# Side-chain swaps in an antibody Fv against THEM4

The target was acyl-coenzyme A thioesterase THEM4 from Actinomadura soli.

Target sequence: MPGMPMSKDGPPAFPAGEFTFGPVYEGPPSYAHGGVSALVLDQVLGMAAAATGTPGMTATLELRYRRPTPLRVPLLVEAKASRVEGRKVYAAGTIAAPDGRVTVEATAMFVMPQRFVTSQY

Starting Fv, numbered sequentially along each chain: VH: EVQLQQSGTVLARPGASVKMSCEASGYSYTFANLHWVKQRPGQGLEWIGAITLYNLEPSYIQKFKGKAKLTAVTSTTSVYMELSSLTNEDSAVYYCTLKVRPSPLTYWGQGTLVTVSA VL: EIVLTQSPVTLSVTPGDSVSLSCRASRDISYYLHWFQQTSHESPRLLIKYASESVSGIPSRFSGSGSGTDFTLSINSVETEDFGMYFCQQSDDYPLTFGGGTKLEIK

In silico complex, binder last:
């Protein structure tokens, strides 16, 4: 896939977890496509999970779309790891608009592939 | 540190209007929302509305639409609430409270007492 | 509008007692429920955020639990400074709403 605008202006480039969807990511009129929100949350939850020291690949990602995510405004993404169980790391996160309301919630489970765990020993 | 400083006590007559202020400092305005809460003596807390400081857009609970008007100056250091057509039921303490991120109402002003009497 | 119902309305206890305060939402609000304390003539103080998350500077005797529609604030070993009003507040959607409050008073 071509890089999403997030990879060019994405959350890792902003220290407070701020980002903006440009108009190319429009789904419904004036709002971001739900799939692009999922992509952002998968990336950021994965970073939170990796920070626990158990980097992994997405095994599950569940989203709840509470309300439309606006384009062309700063958005705040927040994520944290909630639980580590061996090779599995659970994480949760949200996207919020400037009015302080959450637009999308996500939970995810990441799994460190067995090959990465054993190949270095 | 975030600090909220509210304007002083107001004595008003029925039918008048009052405009109170909340000076807010120590925060980034992009995700800041300033909320107003009413508390009548011996009563609970009642949410009036909020103003989003990024774009200065207000939101109100239905009961206060047309009653309260929230505004802010361009610098976003001062937020105002105007109450119109005052009645005895408007006699209360009015708090401003700040939500800096998608977090709860964390910072509270000291309150502004409004007394409406003939 | 999301209605929050707090119970009991009044709770009379002796310092050292442990208590639980209830908040019930009129619909599922996930974990978007917060608890505030208001003592004397002071502004409300945030005690617990997002149903169960601790707040910096708040004594550990305060804890929260629940999700969806039923939420509980627990105070382990009530101290004399804890007497006052307790409010739950939801941030799931606008308009934001508060519960009617529980008064914690000395027996």
């Amino acid at each position: 896939m071509p890089g999403m605008p997030m990879s060019k202006d994405g959350p890792p480039a902003f220290p407070a977890g701020e980002f903006t969807f440009g108009p190319v990511y429009e789904g419904p009129p004036s709002y971001a496509h739900g799939g692009v929100s999922a992509l952002v949350l998968d990336q950021v939850l994965g970073m939170a999970a990796a920070a626990t020291g158990t980097p992994g690949m997405t095994a599950t990602l569940e989203l709840r779309y509470r309300r439309p995510t606006p384009l062309r405004v700063p958005l705040l993404v927040e994520a944290k790891a909630s639980r580590v169980e061996g090779r599995k790391v659970y994480a949760a996160g949200t996207i919020a608009a400037p009015d302080g309301r959450v637009t999308v919630e996500a939970t995810a489970m990441f799994v460190m592939p067995q090959r990465f765990v054993t190949s270095q020993y | 540190e975030v600090q909220l400083q509210q304007s002083g006590t107001v004595l008003a007559r029925p039918g008048a209007s009052v405009k109170m202020s909340c000076e807010a400092s120590g925060y980034s305005y992009t995700f800041a929302n300033l909320h107003w809460v009413k508390q009548r003596p011996g009563q609970g807390l009642e949410w009036i509305g909020a103003i989003t400081l990024y774009n200065l857009e207000p939101s109100y609970i239905q009961k206060f639409k047309g009653k309260a008007k929230l505004t802010a100056v361009t610098s976003t250091t001062s937020v105002y609430m105007e109450l119109s057509s005052l009645t005895n039921e408007d006699s209360a303490v009015y708090y401003c409270t700040l939500k800096v991120r998608p977090s709860p109402l964390t910072y509270w002003g000291q309150g502004t007492l409004v007394t409406v009497s003939a | 509008e999301i209605v929050l119902t707090q119970s009991p309305v009044t709770l009379s206890v002796t310092p050292g007692d442990s208590v639980s305060l209830s908040c019930r939402a009129s619909r599922d609000i996930s974990y978007y429920l917060h608890w505030f304390q208001q003592t004397s003539h002071e502004s409300p103080r945030l005690l617990i955020k997002y149903a169960s998350e601790s707040v910096s500077g708040i004594p550990s005797r305060f804890s929260g639990s629940g999700s969806g529609t039923d939420f509980t604030l627990s105070i382990n070993s009530v101290e004399t400074e804890d007497f006052g009003m307790y409010f739950c507040q939801q941030s799931d959607d606008y308009p934001l709403t508060f519960g009617g409050g529980t008064k914690l008073e000395i027996k």

All structures and binding effects described here came from computer prediction, not laboratory measurement.

## 1. VH T30I

The VH T30I variant was predicted to bind more weakly than the template, the best design so far. In CDR-H1, threonine and isoleucine both rested against target P74. The greasier side chain found no new partner, and the contacts left the decline unexplained.

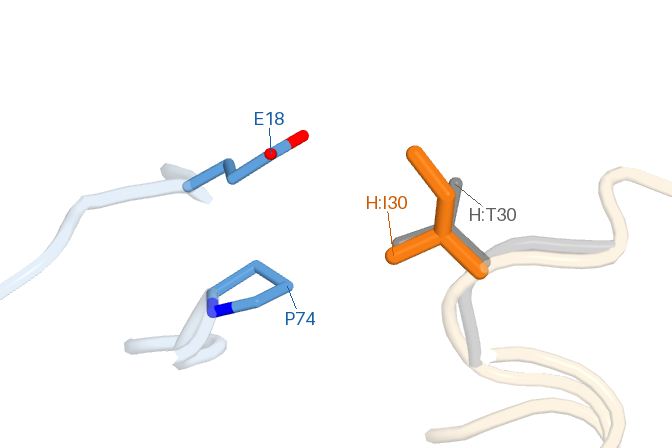
VH T30I near target E18 and P74, with the old binder laid onto the new pose (old side chain gray, new orange, target residues blue). Only one of the repeated predictions is pictured each time, with dashes for its possible hydrogen bonds; the discussion ignores those that don't recur across predictions.

## 2. VL Y32L and D93G

With VL Y32L and D93G, the Fv was a far weaker binder in the model, and could not be placed reliably. Y32 had touched target R66, V102 and E105, hydrogen bonding to the last, while D93 had formed salt bridges with target R67 and R101. Losing the hydroxyl, the ring or the charge could have been responsible.

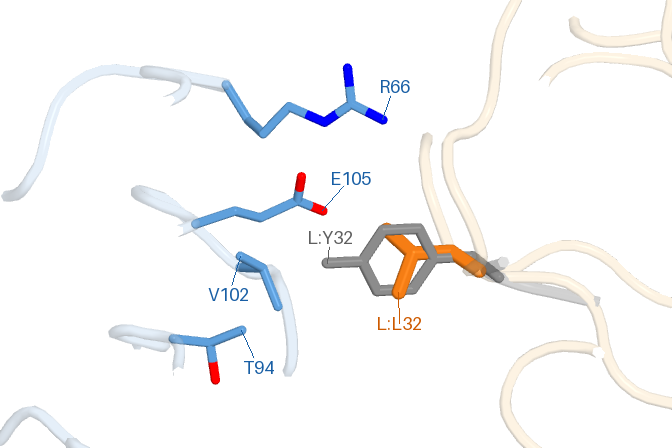
VL Y32L with target R66, T94, V102 and E105.

## 3. VH F31P and T52P

Swapping in VH F31P and T52P left predicted binding far weaker, with no dependable pose. F31 had nestled among target E18, P74, L75, L76, A97 and P98, and T52 had leaned on P98 and D99. The prolines removed a broad aromatic surface and may have distorted CDR-H1 and CDR-H2.

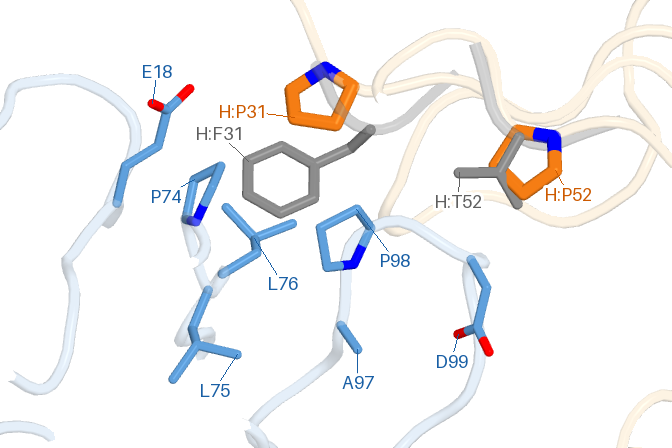
VH F31P and T52P laid onto the earlier pose, with target E18, P74, L75, L76, A97, P98 and D99.

## 4. VH N33T and VL Y31F

The variant carrying VH N33T and VL Y31F was expected to bind more strongly, and became the template. VH T33 gave up asparagine's hydrogen bond to the target P98 backbone but stayed against D99, which VL Y94 now also packed against. VL 31 went from grazing target T94 to grazing E105, and VL Y32 lost touch with R66. A snugger fit around D99 may have helped, though neither swap was tested alone.

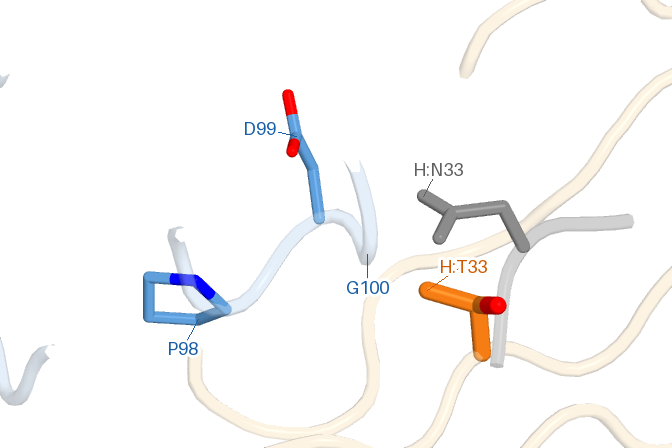
VH N33T with target P98, D99 and G100.

## 5. VH T33I and VL D92S

VH T33I with VL D92S made a far weaker predicted binder, whose position was uncertain. In CDR-L3, D92 had paired with target R66 and R67, salt bridges that neutral serine cannot make. Isoleucine may also have crowded target D99, where VH T33 had sat.

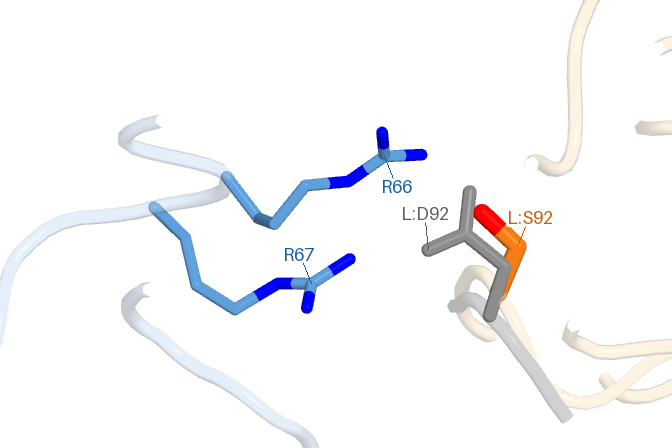
VL D92S laid onto the earlier pose, with target R66 and R67.

## 6. VH K99L

Swapping in VH K99L strengthened predicted binding, giving a new template. This CDR-H3 lysine had packed against target G100 and hydrogen bonded to its backbone. Leucine only brushed G100, and VH Y54 lost contact with target V73. Those losses did not explain the gain, but perhaps a partly buried charge had cost more than its hydrogen bond repaid.

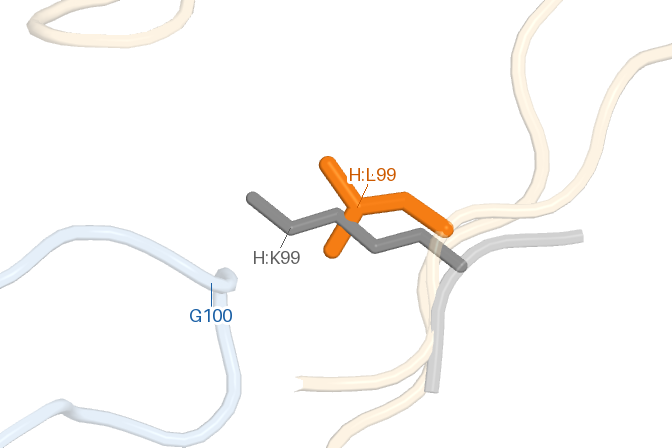
VH K99L with target G100.

## 7. VH F31W and VL Y94I

The VH F31W and VL Y94I variant was expected to bind far more weakly, and yielded no trustworthy pose. Tryptophan may have been too bulky for phenylalanine's place by target L76 and P98. Isoleucine could not reproduce the VL Y94 hydrogen bond to the target D99 backbone, and lacked the ring that had lain against D99 and R101.

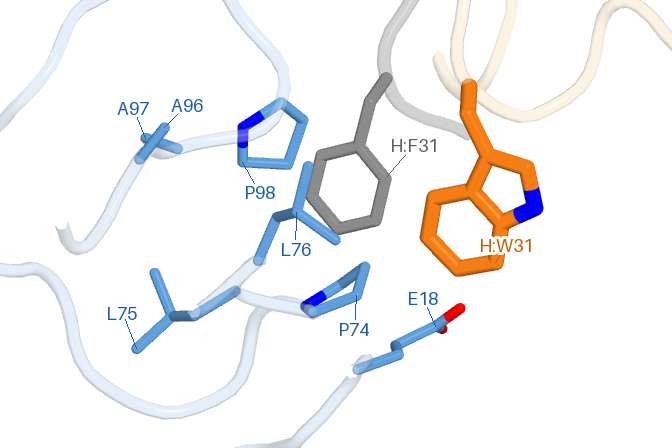
VH F31W laid onto the earlier pose, with target E18, P74, L75, L76, A96, A97 and P98.

## 8. VH F31H and VL D28M

Together, VH F31H and VL D28M made a weaker binder in the model. Histidine hydrogen bonded to target E18 but let go of A97 and P98, suggesting a poorer match to this mostly nonpolar patch. Methionine forfeited the salt bridge from VL D28 to target R64. The links from VL S30 to target E105 and VL D92's salt bridge to R67 also disappeared.

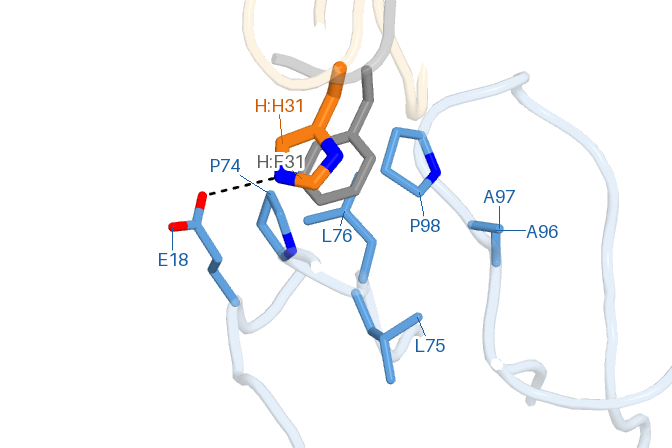
VH F31H with target E18, P74, L75, L76, A96, A97 and P98.

## 9. VL Y94H

Swapping in VL Y94H alone weakened predicted binding. Histidine still met target R101, but lost both the packing against D99 and the hydrogen bond to its backbone. Tyrosine's longer reach and terminal hydroxyl probably mattered here.

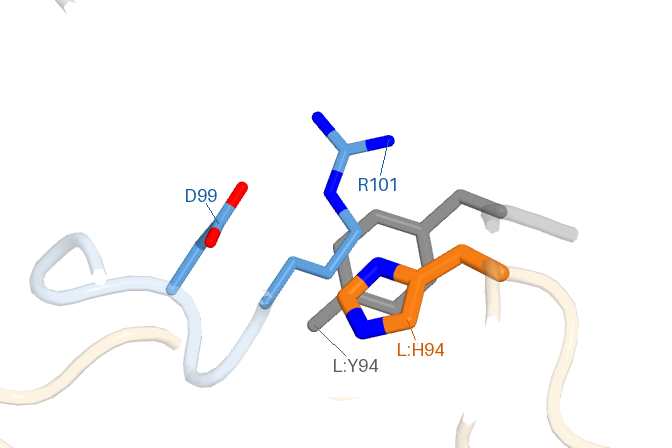
VL Y94H with target D99 and R101.

## 10. VL D28G and Y32W

The VL D28G and Y32W variant was expected to bind less well than the template. Tryptophan kept a hydrogen bond to target E105 and packed against T94 and V102, but glycine dropped the R64 salt bridge. VL D92 lost its salt bridge to target R67 and sat near the like-charged E105. Poorer charge pairing was a plausible cause.

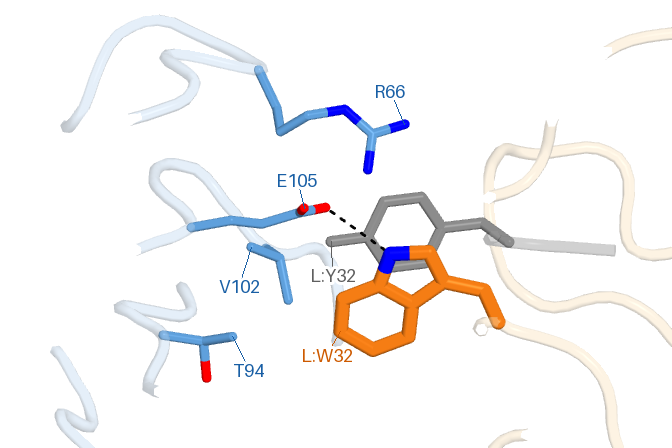
VL Y32W with target R66, T94, V102 and E105.

## 11. VH F31W and VL S30D

With VH F31W and VL S30D, the Fv was a far weaker predicted binder. Tryptophan kept most of phenylalanine's partners but lost target A97. Aspartate gained a salt bridge to target R64, yet replaced serine's hydrogen bond to E105 with a nearby negative charge. Repulsion, an oversized ring or both may have outweighed the new pairing.

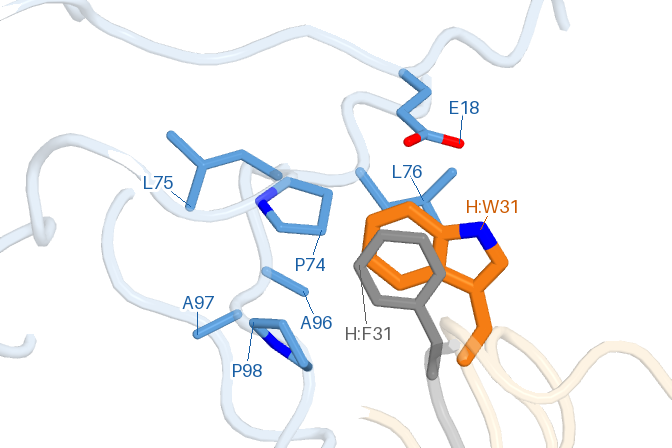
VH F31W with target E18, P74, L75, L76, A96, A97 and P98.

## 12. VL R27N and F31Y

Swapping in VL R27N and F31Y left predicted binding about level, so the template stayed. Asparagine removed a positive charge near target R66 and made no lasting contact, while tyrosine skimmed T94 and E105. Both positions seemed peripheral.

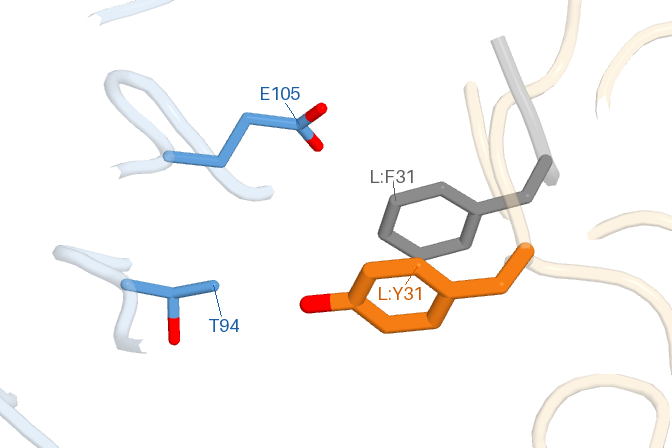
VL F31Y with target T94 and E105.

## 13. VL I29V and D92Y

The VL I29V and D92Y variant was expected to bind far more weakly. The pose shifted, and valine lost isoleucine's faint touch on target R66. Y92 traded the salt bridges to target R66 and R67 for packing against R66 and E105. It hydrogen bonded to E105, while VL S30 and Y32 no longer did. As with D92S, the missing charge was a likely contributor.

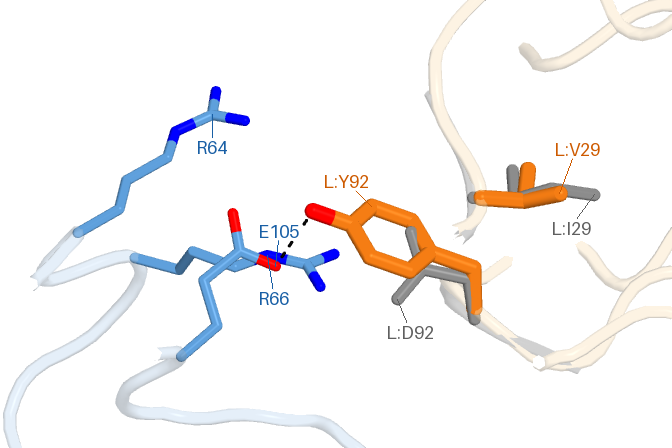
VL D92Y and I29V with target R64, R66 and E105, the old binder laid onto the new pose.

## 14. VH S103P and VL F31Y

VH S103P with VL F31Y produced a stronger predicted binder, and both swaps were kept. Serine had made no stable contact, and proline only grazed target E78, but its neighbors engaged. VH R101 packed against target L76 and switched from packing on G100 to hydrogen bonding with its backbone, while VH P102 reached target A16. Proline may have braced CDR-H3, although it was never tested alone. VL Y31 again just skimmed target T94 and E105.

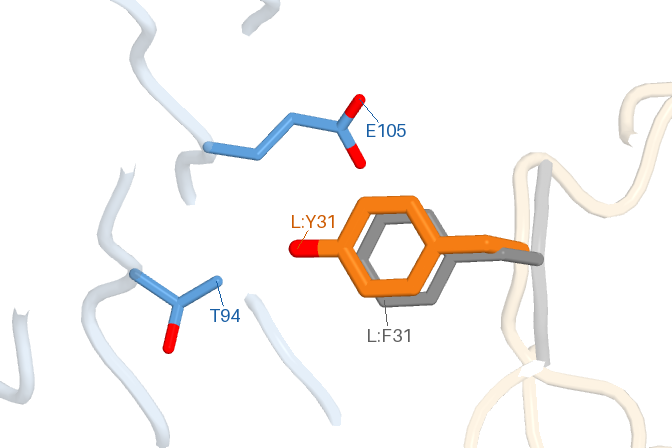
VL F31Y with target T94 and E105.

## What this target wants

The last variant was the best overall, predicted to bind far better than the start, with a confidently modelled interface. It carried VH N33T, K99L and S103P, while VL had returned to its original sequence.

Final Fv: VH: EVQLQQSGTVLARPGASVKMSCEASGYSYTFATLHWVKQRPGQGLEWIGAITLYNLEPSYIQKFKGKAKLTAVTSTTSVYMELSSLTNEDSAVYYCTLLVRPPPLTYWGQGTLVTVSA VL: EIVLTQSPVTLSVTPGDSVSLSCRASRDISYYLHWFQQTSHESPRLLIKYASESVSGIPSRFSGSGSGTDFTLSINSVETEDFGMYFCQQSDDYPLTFGGGTKLEIK

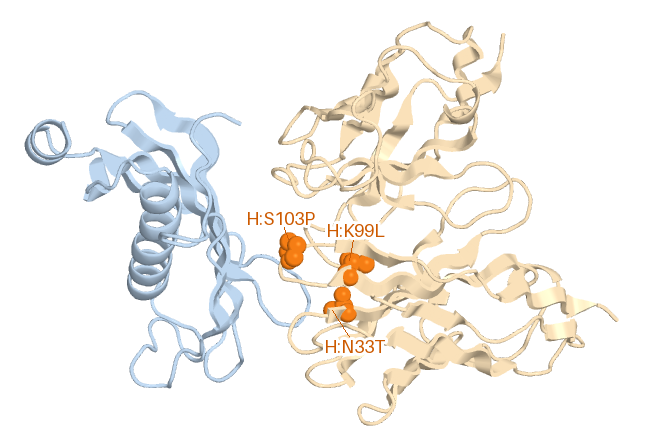
The final complex, with the target pale blue, the binder pale orange and side chains differing from the start as orange spheres.

The predictions favored phenylalanine at VH 31 against the patch around target P74, L76 and P98, with threonines at VH 30, 33 and 52. In CDR-H3 they favored leucine over lysine at 99, and an R101–P102–P103 stretch whose arginine paired with target E78.

On VL, they favored acidic D28, D92 and D93 facing target R64, R66, R67 and R101. Hydroxyls suited the polar contacts, with VL S30 and Y32 bonding to target E105 and VL Y94 to the D99 backbone.

The changes to avoid were removing those acids, adding negative charge beside target E105, shortening VL Y94, putting isoleucine at VH 30, and replacing VH F31 with proline, histidine or tryptophan. Only the VH 30 and VL 94 warnings rested on single swaps, so the others are less certain.